# A nanobody against flagellar protein FliT

The target is flagellar protein FliT from Aneurinibacillus.

Target sequence: MTEEWTNQKEKLFVEFKKQTLIQLSAVREEDTWRFSQSVAACAQLIAQINQLEVQDLDGYKNTLQQIGQDIVNMRTEISNLLPAWHEKVRRKMLQEQTSRKVKNVYEEEEYIPPIFMDKRK

Starting nanobody, numbered sequentially along the chain: QVQLAESGGGLVQAGGSLRLSCAASGRTSSIYAMGWFRQAPGKERDFVAGILVNDGSTYYADSVKGRFTITRDNYKNTLYLQMDSLKPEDTAVYYCKGFTFDPSSGTFDDVWGQGTLVTVSS

The two are predicted to dock like this:
């Protein structure tokens, strides 16, 4: 047990932060595909992070705390931005239905911030 | 570790009101968001309402907007769901969920309560 093991959990935290930033960018750019991919990636990273045991080392406590707090802050911002994006999508669908008298093709999934998404298991 | 306990479920007539409570205990400072979910018989568990701890922002499923209100008492560490204008389709087991980050163990974890049954009769 060494710096290599502790470095592994830190690498997962860094990757989780990266994927969360991708998710935030996807919300801002209204990129549905990247958003969906980043949600799936974040869910897998949480599972991997929680499977690793971490020995309490003073230096790593501060590092993991800071990265984790950055992730929490970004997930909060994503949640705050989603209502506006969801409303834009809803308005565009209503506008297309009115113009084309189009079918009810599918039920949209309800808006749910990524924090509240998942894990019906 | 965080523990959640729901209460306030019961039988109510359509058009009536009910208030659910979810008491949080343990390392409650690790909670950064909380929410209500519900599961009707034979269906998957669906999001109802959520609240962010840091700034109090709230979110609602479209089916409950304008009828349900989520609030949190920071002092008591208790989450509430005020349900007004209840309909038979609101009948479900309602679950409280807490979202936690514990920096000492480096874990992001979800905690569920045991659930409370709400039955809305026509």
């Amino acid at each position: 047990m060494t710096e290599e093991w502790t470095n592994q959990k830190e690498k997962l935290f860094v990757e989780f932060k990266k994927q969360t930033l991708i998710q935030l960018s996807a919300v801002r750019e209204e990129d549905t595909w990247r958003f969906s991919q980043s949600v799936a990636a974040c869910a897998q990273l949480i599972a991997q992070i929680n499977q690793l045991e971490v020995q309490d080392l003073d230096g790593y406590k501060n590092t993991l705390q800071q990265i984790g707090q950055d992730i929490v802050n970004m997930r909060t911002e994503i949640s705050n931005l989603l209502p506006a994006w969801h409303e834009k999508v809803r308005r565009k669908m209503l506008q297309e239905q009115t113009s084309r008298k189009v079918k009810n093709v599918y039920e949209e999934e309800e808006y749910i911030p990524p924090i509240f998404m998942d894990k019906r298991k | 570790q965080v523990q959640l306990a729901e209460s306030g479920g019961g039988l109510v007539q359509a058009g009536g009101s009910l208030r659910l409570s979810c008491a949080a205990s343990g390392r409650t400072s690790s909670i950064y968001a909380m929410g209500w979910f519900r599961q009707a018989p034979g269906k998957e568990r669906d999001f109802v309402a959520g609240i962010l701890v840091n700034d109090g922002s709230t979110y609602y499923a479209d089916s409950v907007k304008g009828r349900f209100t989520i609030t949190r008492d920071n002092y008591k560490n208790t989450l509430y769901l005020q349900m007004d204008s209840l309909k038979p389709e609101d009948t479900a087991v309602y679950y409280c969920k807490g979202f936690t980050f514990d920096p000492s163990s480096g874990t992001f974890d979800d905690v569920w309560g045991q659930g409370t049954l709400v039955t809305v009769s026509s």

Every structure and outcome described here is a computed prediction, and none has been measured.

## Step 1: F101G

F101G removes a ring in the binder's CDR3 that lies against target F13, Q65, G68 and V72. If this mutation were made, binding would probably be severely compromised.

The variant has no reliable placement on the target. Glycine likely leaves a mostly hydrophobic patch uncovered and loosens the loop. The starting design remains the incumbent, the best design so far.

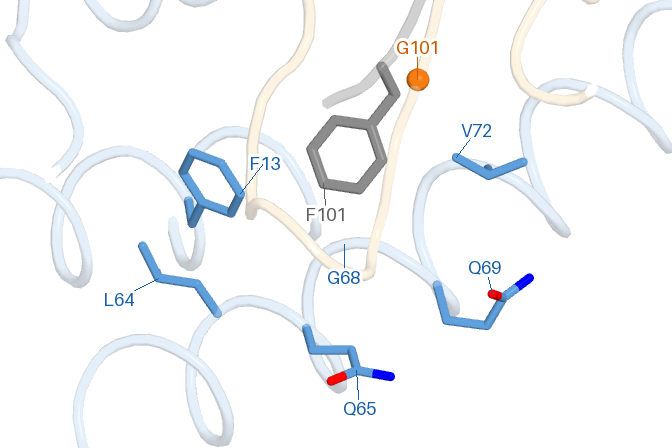
F101G beside target F13, Q65, G68 and V72, with the old side chain gray, the new residue orange and target residues blue. Each close-up shows one of several predicted models, with close polar atoms joined by dashes; the text goes by what most predictions agree on, which may be fewer bonds.

## Step 2: F101L and P103R

Leucine replaces the same ring, while arginine replaces CDR3's P103, which rests on target Q65. Basically, the pair pushes predicted binding sharply downward.

No dependable binding mode emerges, and both mutations are dropped. Leucine may cover too little surface, or arginine may lack proline's useful rigidity.

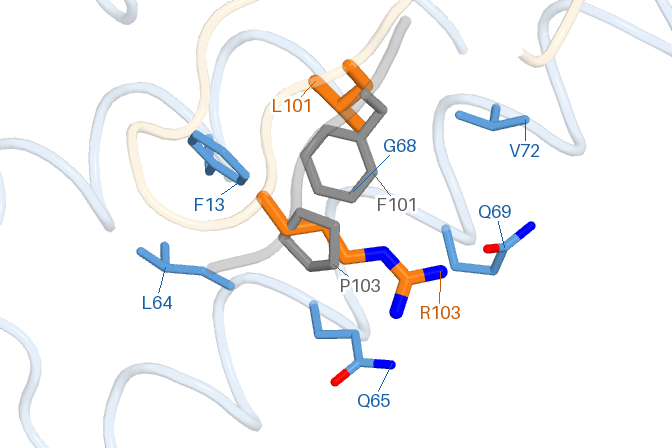
F101L and P103R, overlaid on the earlier pose near target F13, Q65 and V72.

## Step 3: F99D and S104N

In CDR3, F99 touches target I115 and F116, while S104 has no lasting contact. If F99D and S104N are tested together, they should come out ahead of the incumbent in predicted binding.

D99 retains only the I115 contact, and N104 grazes target V54, K61 and Q65. Binder Y59 rearranges its contacts, and binder D62 approaches the similarly charged target E87. These changes do not readily explain the gain, and neither mutation can be credited alone. Both are carried forward.

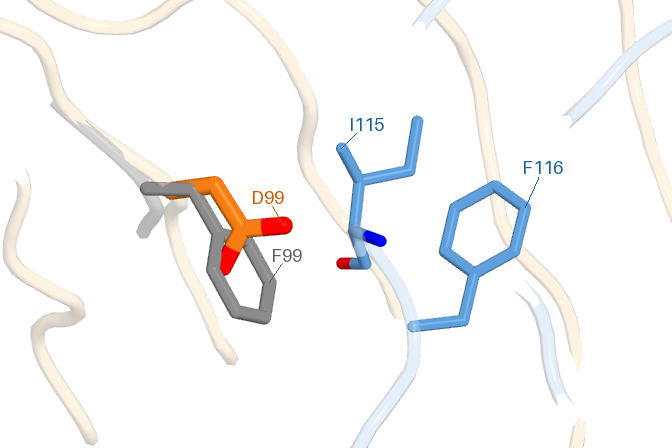
F99D beside target I115 and F116.

## Step 4: P103G

Glycine replaces the CDR3 proline that leans on target Q65. With this change, binding would probably be badly compromised.

The model cannot place the variant with certainty, and proline stays. Exchanging the most constrained backbone for the most flexible plausibly costs the loop its shape.

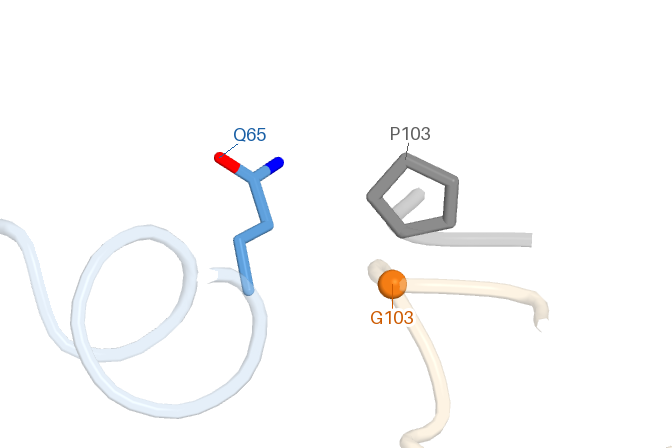
P103G, overlaid on the earlier pose beside target Q65.

## Step 5: P103H and F108W

Binder P103, against target Q65, becomes histidine. Tryptophan replaces CDR3's F108, which nestles among target F13, F16, I46, G68 and I71 and makes a backbone hydrogen bond to N50. Together, they drive predicted binding far downward.

The complex is poorly defined, and neither is kept. The larger indole may crowd the hydrophobic site, though losing proline could suffice.

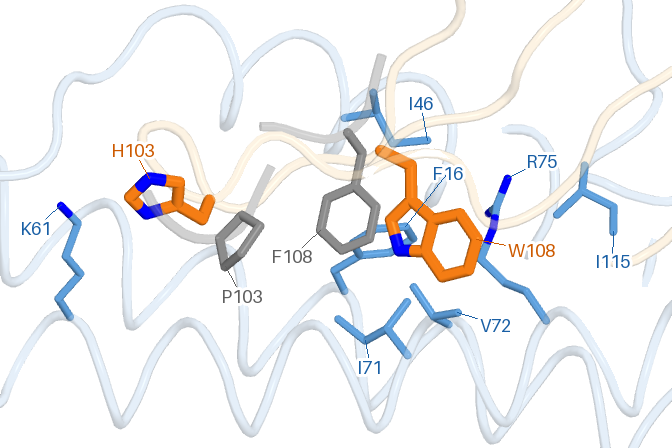
F108W and P103H, overlaid on the earlier pose near target F16, I46, K61 and I71.

## Step 6: Y59W and D99G

Y59, in CDR2, contacts target S79, N80, P83 and F116 and hydrogen-bonds to N80; binder D99 touches target I115. If tested, Y59W with D99G is expected to come out far behind the incumbent.

No trustworthy arrangement is found, and the pair is discarded. Added bulk at 59 and a looser backbone at 99 are both possible causes.

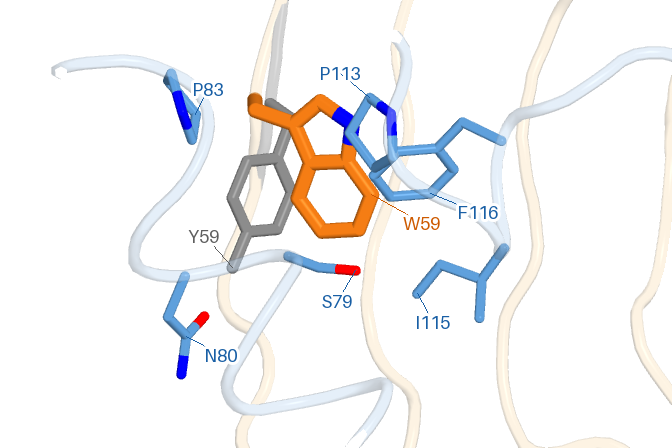
Y59W, overlaid on the earlier pose near target S79, N80, P83 and F116.

## Step 7: G106L

G106, in CDR3, engages only target K9, through a backbone hydrogen bond. If leucine were placed here, binding would probably be improved.

L106 preserves that bond and reaches target F13, V54, L64 and Q65. Its branched side chain apparently covers nonpolar surface that glycine leaves open. G106L joins the incumbent.

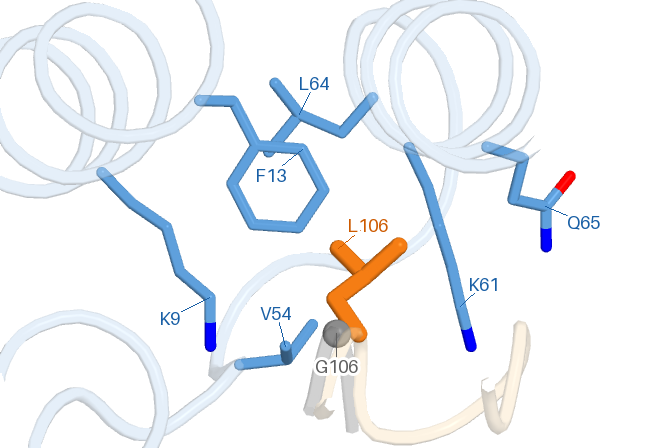
G106L among target K9, F13, V54, L64 and Q65.

## Step 8: P103F and F108Y

Phenylalanine replaces binder P103, whose contact with target Q65 now includes a backbone hydrogen bond. F108Y adds a hydroxyl to the binder ring seated by target F13, F16, I46 and I71. Basically, this pushes modelled binding steeply downward.

The variant finds no convincing fit and is set aside. Burying a hydroxyl may be costly, but the missing proline again clouds the cause.

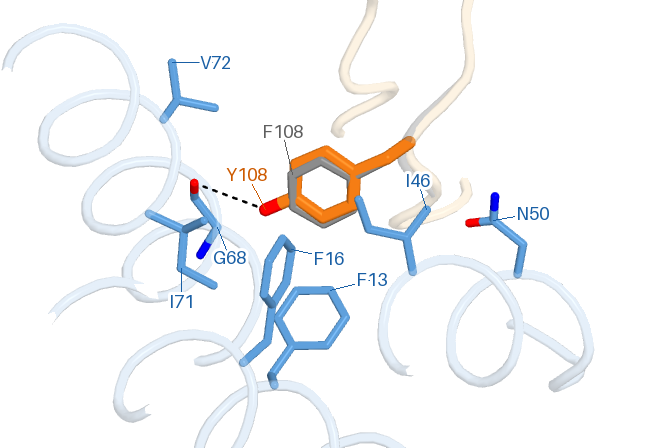
F108Y among target F13, F16, I46, N50 and I71.

## Step 9: L52N

L52, in CDR2, lies against target S79. If L52N is tested, it is predicted to come out far ahead of the incumbent.

The nanobody shifts, and N52 meets target T76. Binder D110 gains a salt bridge to target R75, while framework residues F47 and D62 meet target P83 and E87, respectively. Binder A33 leaves target F116, and binder Y59 loses its hydrogen bonds to the target backbone.

An amide may suit this polar stretch of helix better than leucine, and the new seating probably contributes. L52N is carried forward.

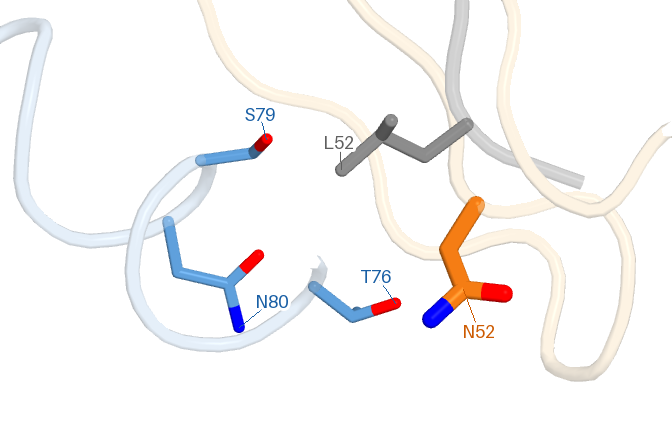
L52N beside target T76, S79 and N80.

## Step 10: N52P and F108L

Binder N52, against target T76, becomes proline, and binder F108, in its hydrophobic site, becomes leucine. If both changes were made, binding would probably be greatly compromised.

P52 still touches T76. L108 holds on to target F13, F16 and N50 but no longer reaches I46, G68 or I71. An underfilled site is a likely cause, although proline may also strain CDR2. The incumbent stands.

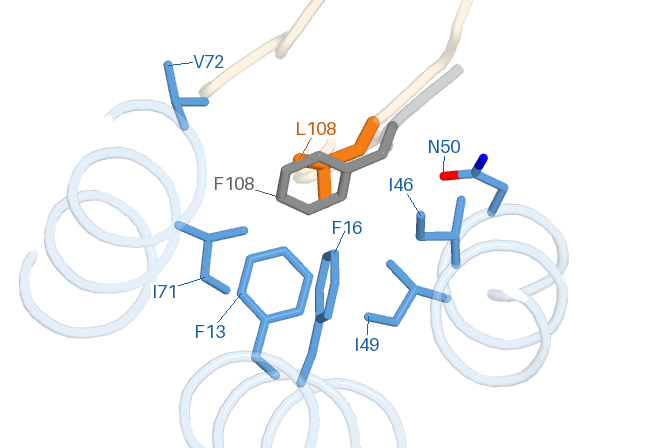
F108L among target F13, F16, I46 and I71.

## Step 11: Y32F and T107L

Y32, in CDR1, touches target V72 and hydrogen-bonds to R75; T107, in CDR3, touches target N50. Combining Y32F with T107L sends predicted binding sharply downward.

F32 contacts V72 and R75 without the hydrogen bond, and L107 still meets N50. Despite new polar contacts elsewhere, binder S105 loses its bond to target K9, and binder L106 leaves target V54. The missing hydroxyl or a disturbed CDR3 could be responsible. Neither mutation is kept.

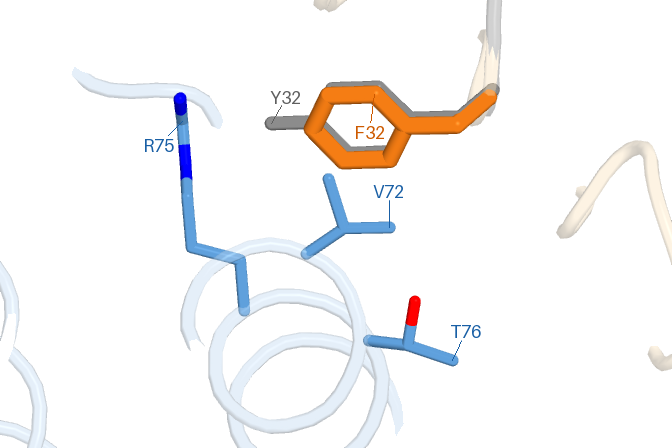
Y32F beside target V72, R75 and T76.

## Step 12: Y32H and F101T

Histidine replaces binder Y32, the partner of target V72 and R75. Threonine replaces binder F101, which covers target F13, G68 and V72. If tested, the pair is expected to fall far behind the incumbent.

Its position on the target is uncertain, and it is dropped. As with earlier replacements at 101, losing the broad aromatic face may matter; histidine's share is unknown.

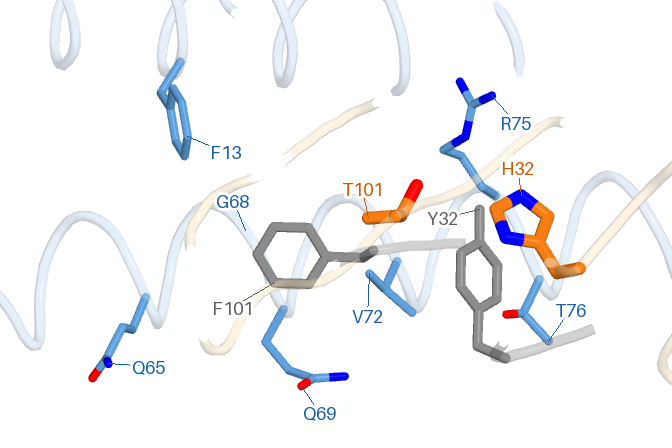
F101T and Y32H near target F13, G68, V72 and R75.

## Step 13: Y59F

Binder Y59 now rests on target N80 and P83 without a hydrogen bond. If Y59F were made, binding would probably be almost untouched.

F59 contacts target S79, P83 and F116. Binder S57 gains a hydrogen bond to target N80, while binder D110 loses its salt bridge. The hydroxyl seems dispensable, or gains and losses may cancel. The incumbent keeps tyrosine.

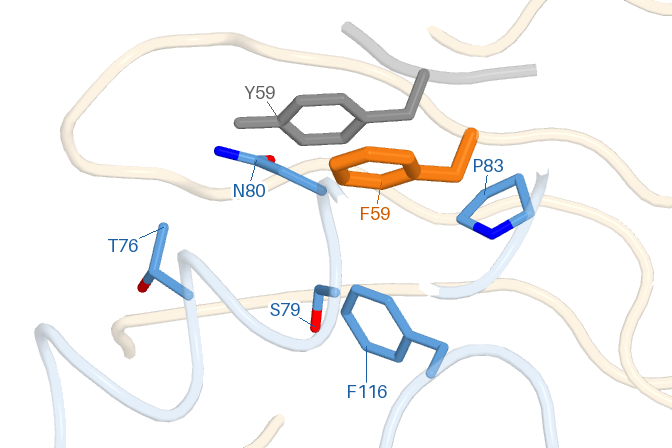
Y59F beside target S79, N80, P83 and F116.

## Step 14: Y32V

Valine replaces the CDR1 tyrosine that spans target V72 and R75. Basically, Y32V pushes computed binding far downward.

V32 still touches V72, but target R75 loses both its hydrogen bond from this position and its salt bridge with binder D110. Tyrosine's reach and hydroxyl likely matter, which fits the phenylalanine and histidine variants too. Y32 stays.

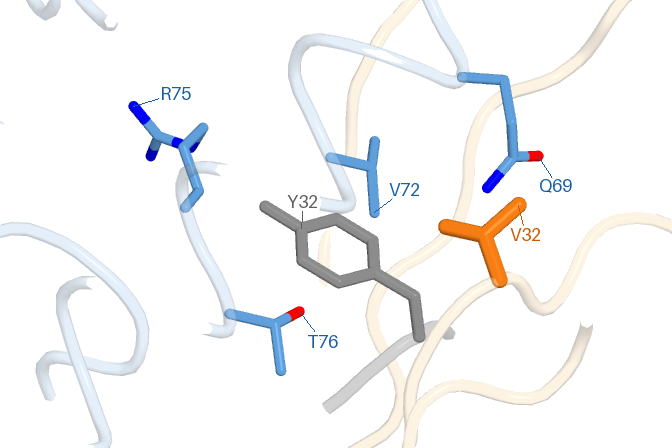
Y32V beside target Q69, V72, R75 and T76.

## Step 15: L106T

Binder L106 lies against target K9, F13, V54, L64 and Q65. If L106T is tested, its predicted binding should trail the incumbent's by a wide margin.

T106 keeps the backbone bond to K9 and adds another hydrogen bond there, but its packing shrinks to L64. As the comparison with glycine also suggests, hydrophobic coverage appears to count most. Leucine is retained.

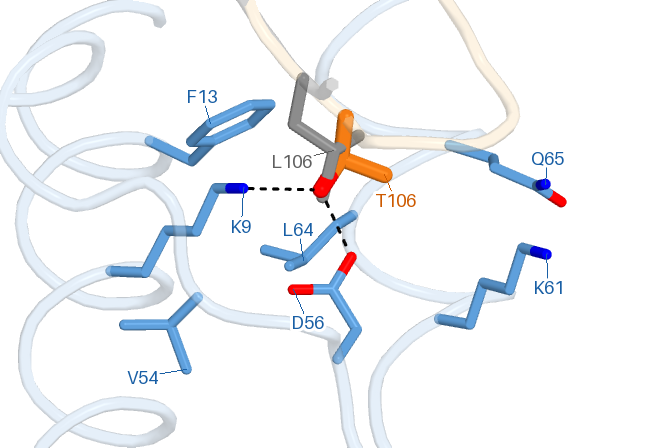
L106T among target K9, F13, V54, L64 and Q65.

## Step 16: D99P

In the incumbent, binder D99 has no persistent target contact. If it became proline, binding would probably be compromised.

P99 gains a contact with target I115, so the contacts do not explain the loss. Proline may constrain the base of CDR3 unfavorably. Aspartate stays.

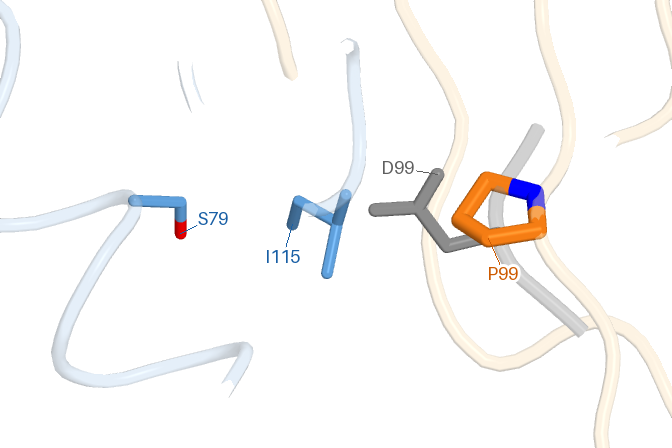
D99P near target S79 and I115.

## Step 17: P103G

P103G returns on the current incumbent, where the proline touches target Q65 and bonds to it through the backbone. The mutation pushes predicted binding steeply downward.

Again no reliable complex forms in the model, suggesting that the intervening gains cannot offset a more flexible loop. Proline stays.

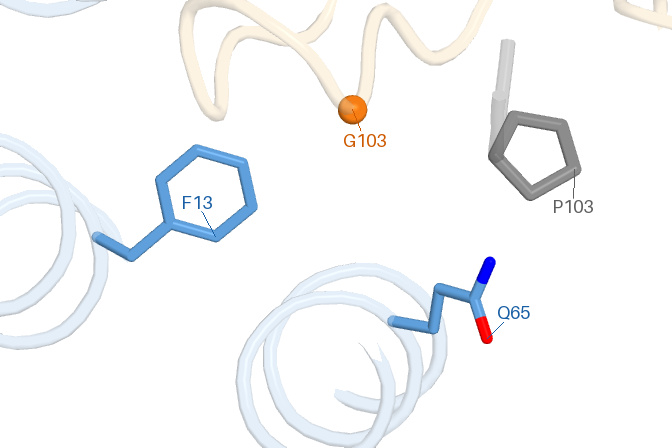
P103G, overlaid on the earlier pose near target F13 and Q65.

## The final design: L52N, F99D, S104N and G106L

The best design is the incumbent from step 9. Its interface is modelled with confidence, and it is predicted to bind far better than the starting nanobody.

Final sequence: QVQLAESGGGLVQAGGSLRLSCAASGRTSSIYAMGWFRQAPGKERDFVAGINVNDGSTYYADSVKGRFTITRDNYKNTLYLQMDSLKPEDTAVYYCKGDTFDPNSLTFDDVWGQGTLVTVSS

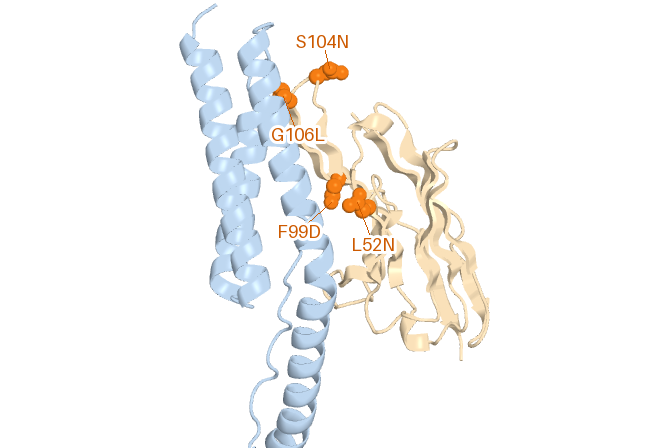
The final complex, with the target pale blue, the binder pale orange and side chains that differ from the start as orange spheres.

## What FliT wants from a binder

The predictions favor a CDR3 that covers the hydrophobic surface around target F13, with phenylalanine at 101, leucine at 106 and proline at 103, probably to hold the loop's shape. Phenylalanine also appears suited to 108, although every replacement there comes with a second mutation.

Alongside this core, they favor binder Y32 and D110 engaging target R75, and asparagine over leucine at binder position 52. Position 59 accepts tyrosine or phenylalanine, and D99 and N104 are supported as a pair.

The predictions argue against glycine at 101 or 103, proline at 99, a short side chain at 32, and trading hydrophobic coverage at 106 for an extra hydrogen bond.